# Tuning a Minibinder Against FabZ

The target is FabZ, a 3-hydroxyacyl-[acyl-carrier-protein] dehydratase from an unclassified Devosia, and the binder is an 86-residue helical miniprotein. Every structure and binding outcome here is computed, not measured.

Target: MAELSAMEINELLSVLPHRFPMLMLDRIIEIDGDDSAIGVKCITINEPWAQGHFPGQPIFPGVLIIEAIAQTAGAIAMRGADDTANSMLLLGVDQAKFRSPALPGDVLHFHVTKEQRRRQVGRYRGIAKVGERVVAEALITAMFVPS

Starting design: SREERARRRARERERIIAHSTDEEILAQIARLSAEVLRLFLGLPDNPDDDEEERFDVVLDAAFQYTQAYLRRNGLDAEARAERRRQ

Predicted starting complex, target first:
């Protein structure tokens, strides 16, 4: 069986500028060019957000799911030969829905599909899942600012 | 030509930026970012030359103002690379 490519953590770190505590991806799998990919994040109790969101009740913040979708899109966009980006700026987040919680011990998969791209601006649909359970979904539009 | 117009616009923006406060630059970034989003969402699958140039003009401006703000505040890529070496 043919498999789509993957980007493990060392390659991911070479492509994305994000670092702890803002890097929201462990790896990316099922990469189809710059058209689609699945970002992967293992949620653990040791992460910085867990102390404050919420004390005694750790629930992965929904806004960080949006960030992870954006980082997945950024990774496949910046992997392309044409651009070197210094930063990634969100222009808009549309149709965000948060359907169920993600907890420490869960593995989030961010299914990201390119819907529109023109130069350094792109619009991506993201669906975050734990197994088959939908956790969140959104449309994001981002601008990849060149150095 | 389109390329000549782009170079002329970039020089004019450089002059404006040189005489702008950070507050004025941030106001332009906010305006241009909103316009990039509006034009991008409105682009057809096969834009004509005028539609492409209109989008490119706004995008180039958004980049130029953003890059200038970052440079003024020591947050550009080169300054970041220098701090990481230390």
């Amino acid at each position: 069986m043919a498999e789509l490519s993957a980007m493990e953590i060392n390659e991911l770190l070479s492509v994305l500028p994000h670092r702890f505590p803002m890097l929201m991806l462990d790896r990316i799998i099922e990469i189809d060019g710059d058209d689609s990919a699945i970002g992967v994040k293992c949620i653990t109790i040791n992460e910085p957000w867990a102390q404050g969101h919420f004390p005694g009740q750790p629930i992965f913040p929904g806004v960080l799911i949006i960030e992870a979708i954006a980082q997945t899109a950024g990774a496949i966009a910046m992997r392309g030969a044409d651009d070197t980006a210094n930063s990634m700026l969100l222009l808009g987040v549309d149709q965000a829905k948060f359907r169920s919680p993600a907890l420490p011990g869960d593995v989030l998969h961010f299914h990201v599909t390119k819907e529109q791209r023109r130069r350094q601006v792109g619009r991506y649909r993201g669906i975050a899942k734990v197994g088959e359970r939908v956790v969140a979904e959104a449309l994001i539009t981002a601008m990849f600012v060149p150095s | 030509s389109r390329e000549e117009r782009a170079r002329r616009r970039a020089r004019e923006r450089e002059r404006i930026i040189a005489h702008s406060t950070d507050e004025e630059i941030l106001a332009q970034i906010a305006r241009l970012s909103a316009e990039v989003l509006r034009l991008f969402l409105g682009l057809p699958d096969n834009p004509d030359d005028d539609e492409e140039e209109r989008f490119d003009v706004v995008l180039d401006a958004a980049f130029q103002y953003t890059q200038a703000y970052l440079r003024r505040n020591g947050l550009d890529a080169e300054a970041r690379a220098e701090r990481r070496r230390q």

The binder lies across the target's strands and adjoining loops. From helix 2, Leu37 rests on target Leu91 and Thr141, while Phe40 spreads between target Gln116 and Arg123. From helix 3, Phe55, Leu59 and Phe63 cover target Val121, Met143 and Val145, and Asp56 and Asp60 pair with target Arg119.

Each step is compared with the parent, the best design so far.

## Step 1: Leu37→Trp/Phe63→Trp

Is predicted binding better or worse with Leu37→Trp/Phe63→Trp?

Result: Far worse. In the parent, Leu37 meets target Leu91 and Thr141, and Phe63 meets Gln120, Met143, Val145 and Pro146. With both tryptophans, the binder cannot be placed reliably. Their bulk may crowd either site.

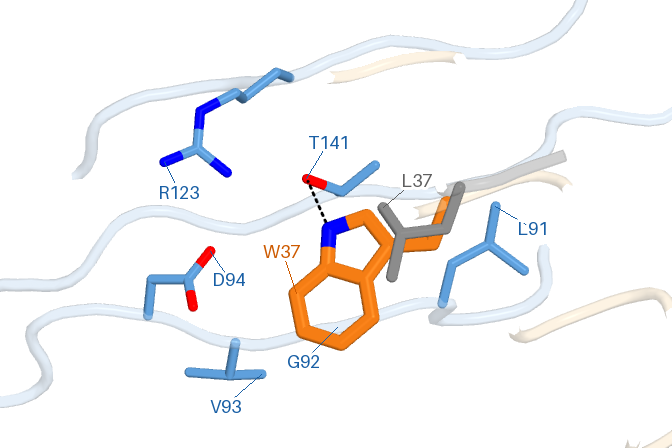
Leu37→Trp near target Leu91 and Thr141, with the old side chain gray, the new one orange and target residues blue. The close-ups each come from a single predicted structure, whose polar contacts are dashed; the discussion ignores those that don't recur across predictions.

## Step 2: Leu59→Phe/Ala77→Thr

Is Leu59→Phe/Ala77→Thr predicted to strengthen or weaken binding?

Result: Weaken it. Leu59 nestles against target Arg119, Val121 and Met143, while Ala77 only grazes Asn86 and Ser147. The variant's position is uncertain. A rigid ring may fit poorly at 59, but the two mutations cannot be separated.

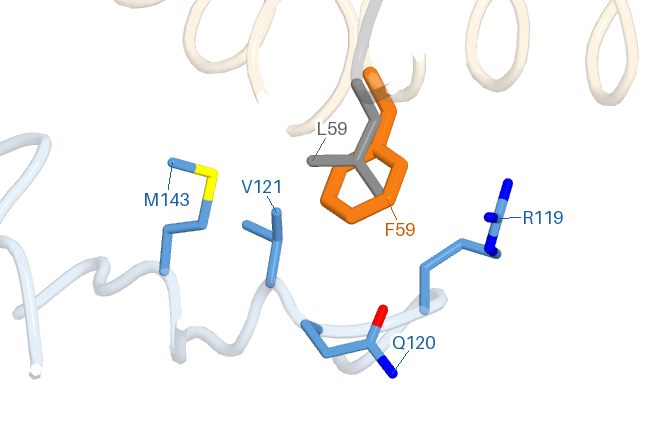
Leu59→Phe with target Arg119, Val121 and Met143.

## Step 3: Phe55→Ile

If we make Phe55→Ile, do we lose predicted affinity?

Result: Yes, a great deal. Phe55 lies against target Arg118 and Val121, and no dependable binding mode emerges with isoleucine. An aromatic face suits an arginine neighbor, which may be what the smaller side chain lacks.

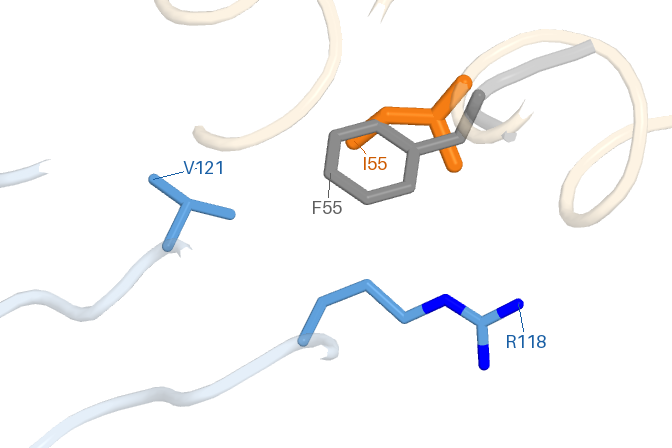
Phe55→Ile with target Arg118 and Val121.

## Step 4: Phe55→Leu

For modelled binding, is Phe55→Leu an upgrade or a downgrade?

Result: A downgrade, though milder than isoleucine. The docking is again uncertain. Both replacements are hydrophobic, suggesting that target Arg118 and Val121 favor the ring itself.

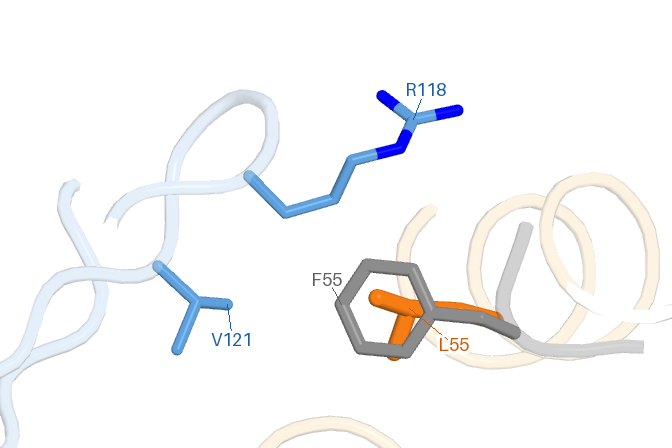
Phe55→Leu with target Arg118 and Val121.

## Step 5: Ala62→Gln

Is the binder predicted to bind better with Ala62→Gln?

Result: No, worse. Ala62 just brushes target Met143, and the glutamine variant finds no convincing placement. There may be little room for a long polar side chain beside that methionine.

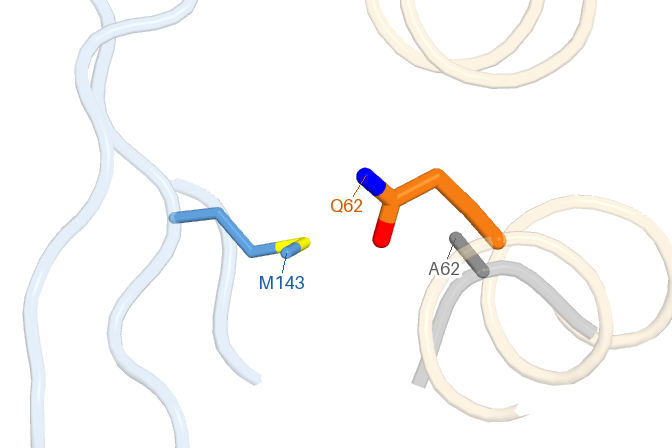
Ala62→Gln with target Met143.

## Step 6: Phe40→Asp

Would Phe40→Asp be a step backward in the model?

Result: Yes, predicted binding worsens. Phe40 covers target Gln116 through Arg118, Val121 through Arg123, and Thr141. Aspartate leaves the arrangement unresolved. Despite the nearby arginines, a short acid probably cannot replace that broad nonpolar surface.

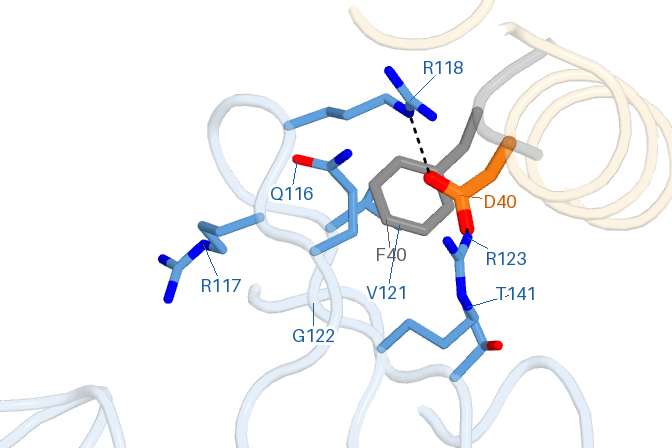
Phe40→Asp with target Gln116, Arg118, Val121 and Arg123.

## Step 7: Phe63→Trp

Does Phe63→Trp alone leave predicted binding better or worse?

Result: Worse. Phenylalanine's seat against target Gln120, Met143, Val145 and Pro146 gives way to an uncertain complex, perhaps because tryptophan is too large. Step 1 fell further, suggesting that Leu37→Trp adds a cost there.

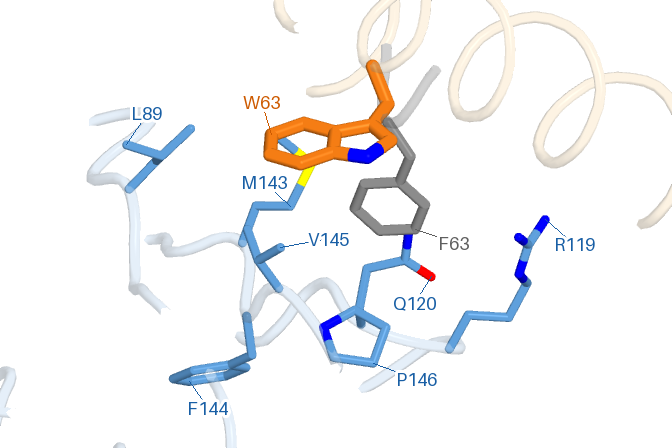
Phe63→Trp with target Gln120, Met143, Val145 and Pro146.

## Step 8: Glu3→Ala

Is Glu3→Ala expected to strengthen or weaken binding?

Result: Neither; predicted binding stays about the same. This helix 1 position makes no lasting contact with the target as either residue. The starting design remains the parent.

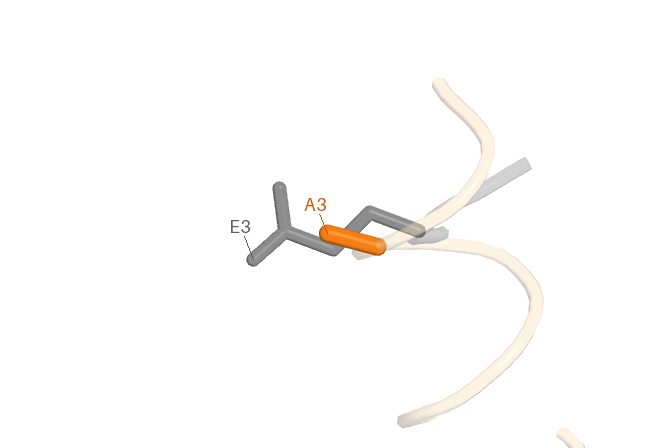
Glu3→Ala, with no target residue close enough to draw.

## Step 9: Val36→Ile/Ala77→Leu

Does Val36→Ile/Ala77→Leu cost us predicted affinity?

Result: Yes, it falls sharply. Val36 skims target Leu91, Val121 and Met143, and Ala77 skims Asn86 and Ser147. Enlarging both yields no trustworthy docking, so a light contact need not mean spare room. Either mutation could be responsible.

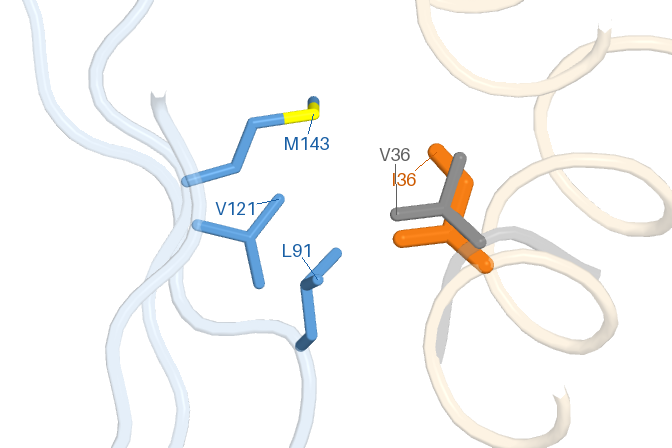
Val36→Ile with target Leu91, Val121 and Met143.

## Step 10: Glu12→Pro/Thr66→Ser

Is Glu12→Pro/Thr66→Ser a predicted upgrade or downgrade?

Result: An upgrade, and the pair becomes the new parent. Position 12 has no stable target contact before or after. Thr66 grazes target Leu89 and Val145, whereas serine grazes only Val145. Losing a methyl might ease the fit, but the contacts offer no clear explanation and neither mutation is isolated.

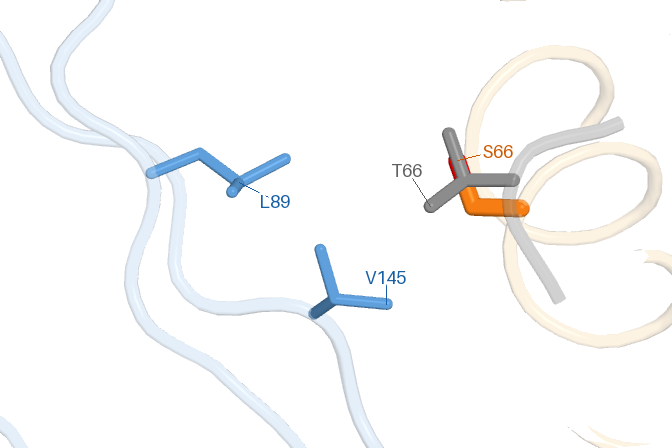
Thr66→Ser with target Leu89 and Val145.

## Step 11: Asp76→Ser

Does the modelled binder bind better with Asp76→Ser?

Result: No, worse. Asp76, in a binder loop, lightly touches target Asn86, and serine lets go. Binder Leu59 also loses target Val121, hinting that the loop influences how helix 3 sits.

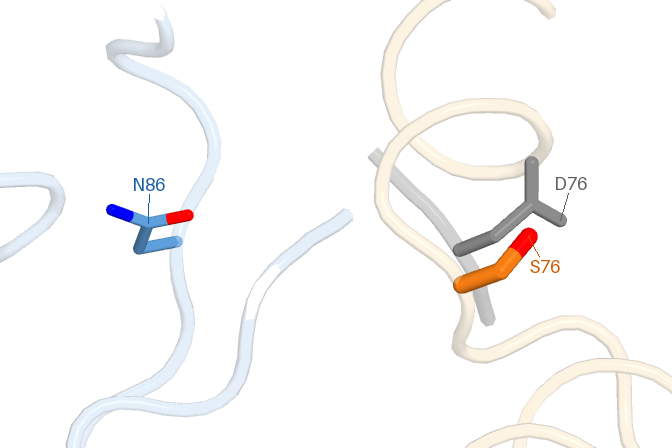
Asp76→Ser with target Asn86.

## Step 12: Phe40→Thr

Would Phe40→Thr set predicted binding back?

Result: Yes, it worsens. Of phenylalanine's wide footprint, threonine keeps only target Val121 and Arg123. Binder Val36 closes in on target Leu91, Val121 and Met143, but apparently cannot make up for the missing ring.

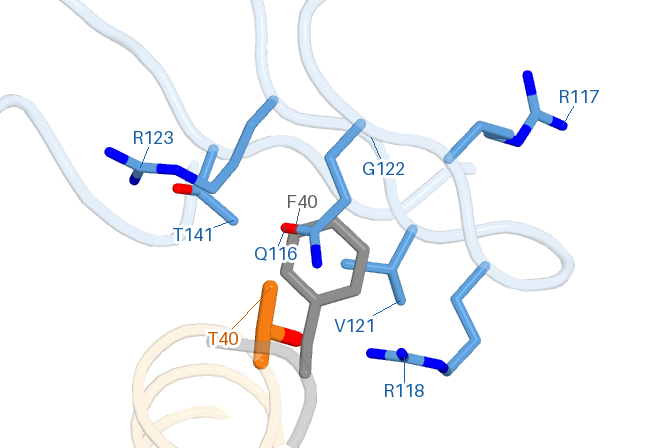
Phe40→Thr with target Gln116, Arg118, Val121 and Arg123.

## Step 13: Ser33→Gly/Ala79→Ser

Is computed binding better or worse with Ser33→Gly/Ala79→Ser?

Result: Better, and both carry forward. Ser33 brushes target Leu91 and Met143, glycine brushes only Leu91, and position 79 stays clear. Binder Val36, Ala62 and Ser66 now settle against target Leu91, Met143 and Val145, respectively. Glycine may allow a closer approach, though the credit belongs to the pair.

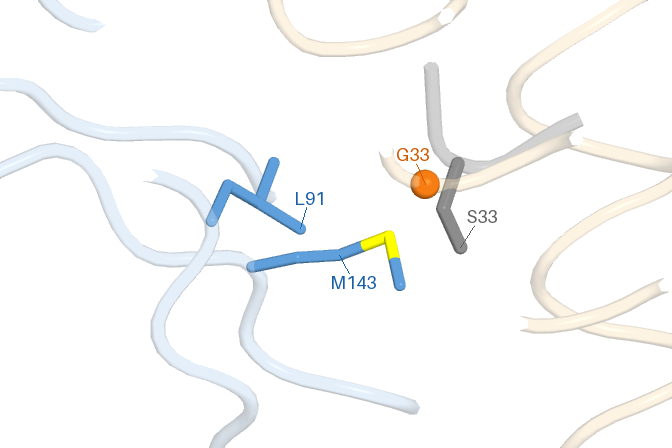
Ser33→Gly with target Leu91 and Met143.

## Step 14: Glu52→Gln

Is Glu52→Gln predicted to strengthen or weaken binding?

Result: Strengthen it, so glutamine stays. Glu52 forms a salt bridge with target Arg118, while the neutral amide makes no persistent contact. Instead, the backbone of binder Pro44 gains a hydrogen bond to Arg118. Releasing the arginine may let it engage the binder's loop more favorably.

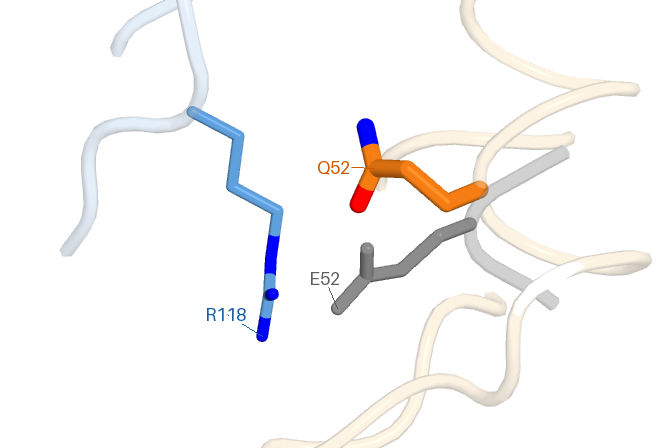
Glu52→Gln with target Arg118.

## Step 15: Leu59→Met

If we make Leu59→Met, does predicted affinity drop?

Result: Yes, steeply. Methionine touches the same target residues as leucine: Arg119, Val121 and Met143. But binder Phe40 loses target Gly122, Phe55 loses Val121, and Gln67 loses its hydrogen bond to the Ser147 backbone. Leucine's compact, branched shape seems to keep the surrounding interface aligned.

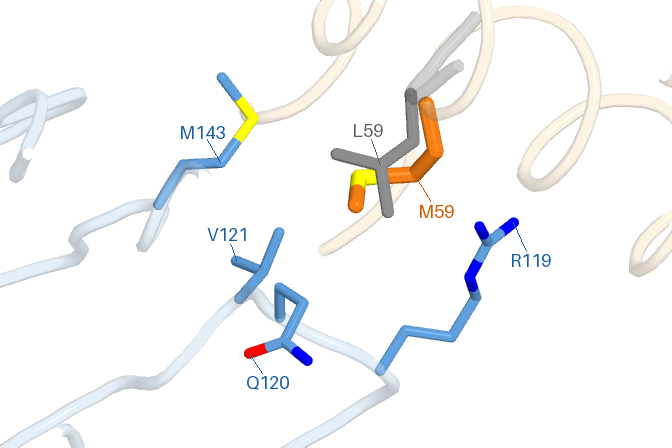
Leu59→Met with target Arg119, Val121 and Met143.

## Step 16: Phe40→Tyr/Asp56→Leu

In the predictions, is Phe40→Tyr/Asp56→Leu an upgrade or a downgrade?

Result: A large downgrade. Tyrosine keeps most of the ring's contacts and adds hydrogen bonds to target Gln116. Leu56 touches target Arg119 but cannot form aspartate's salt bridge, and binder Asp60 loses its bridge too. The Leu59 contact with target Val121 and Gln67's bond to Ser147 also go. Lost charge pairing is a plausible cause, though neither mutation is tested alone.

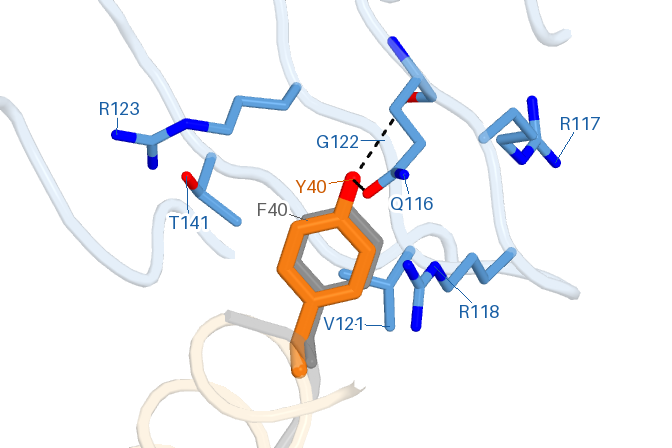
Phe40→Tyr with target Gln116, Arg118, Val121 and Arg123.

## Step 17: Phe63→Leu

Is binding expected to be better with Phe63→Leu?

Result: Yes, better, and leucine is kept. It retains target Gln120, Met143 and Val145 while giving up Pro146. Binder Gln67 gains contact with Val145, although Ala77 loses a backbone hydrogen bond to target Asn86. Given the tryptophan outcome, this site appears to prefer a smaller hydrophobic residue.

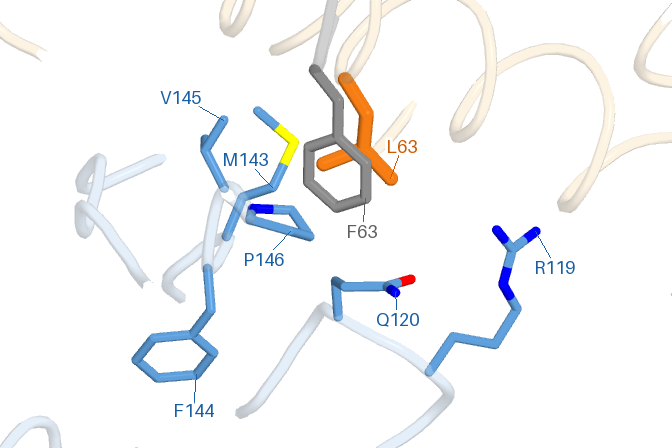
Phe63→Leu with target Gln120, Met143, Val145 and Pro146.

## The final design

The best design carries Glu12→Pro/Ser33→Gly/Glu52→Gln/Phe63→Leu/Thr66→Ser/Ala79→Ser. It is predicted to bind far better than the start, with a confidently modelled interface.

Final design: SREERARRRARPRERIIAHSTDEEILAQIARLGAEVLRLFLGLPDNPDDDEQERFDVVLDAALQYSQAYLRRNGLDAESRAERRRQ

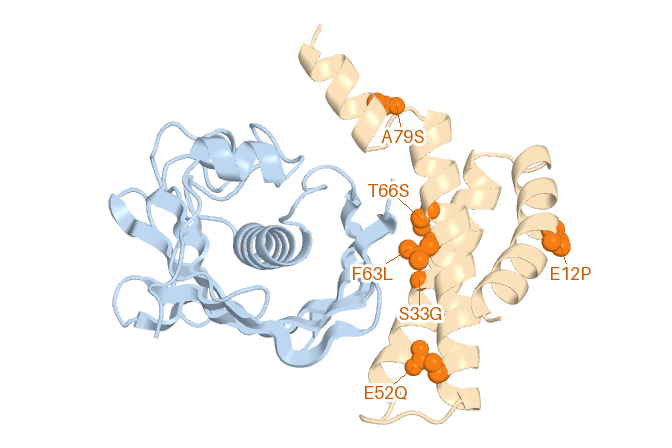
The final complex, with the target pale blue, the binder pale orange and side chains that differ from the start as orange spheres.

## What this target wants

The predictions favor a closely fitted hydrophobic core: phenylalanine at binder positions 40 and 55, against target Arg118 and Val121, and leucine at 37, 59 and 63, along target Leu91, Met143 and Val145. Small residues at binder 33, 62 and 66 seem to suit the close approach, though the evidence for 33 and 66 comes from paired mutations.

Around that core, the favored design pairs Asp56 and Asp60 with target Arg119, but keeps 52 neutral while its loop backbone bonds to target Arg118. Binder Gln67, Arg71 and Arg80 hydrogen-bond to target Pro146, Ser147, Asn86 and Ser87, and Asp76 is preferred to serine.

The models argue against removing the rings at 40 and 55, swapping out Leu59, or adding bulk at 62 and 63. They also caution against choosing a mutation just because it adds a hydrogen bond or preserves a salt bridge, since the fit of the whole interface appears to matter more.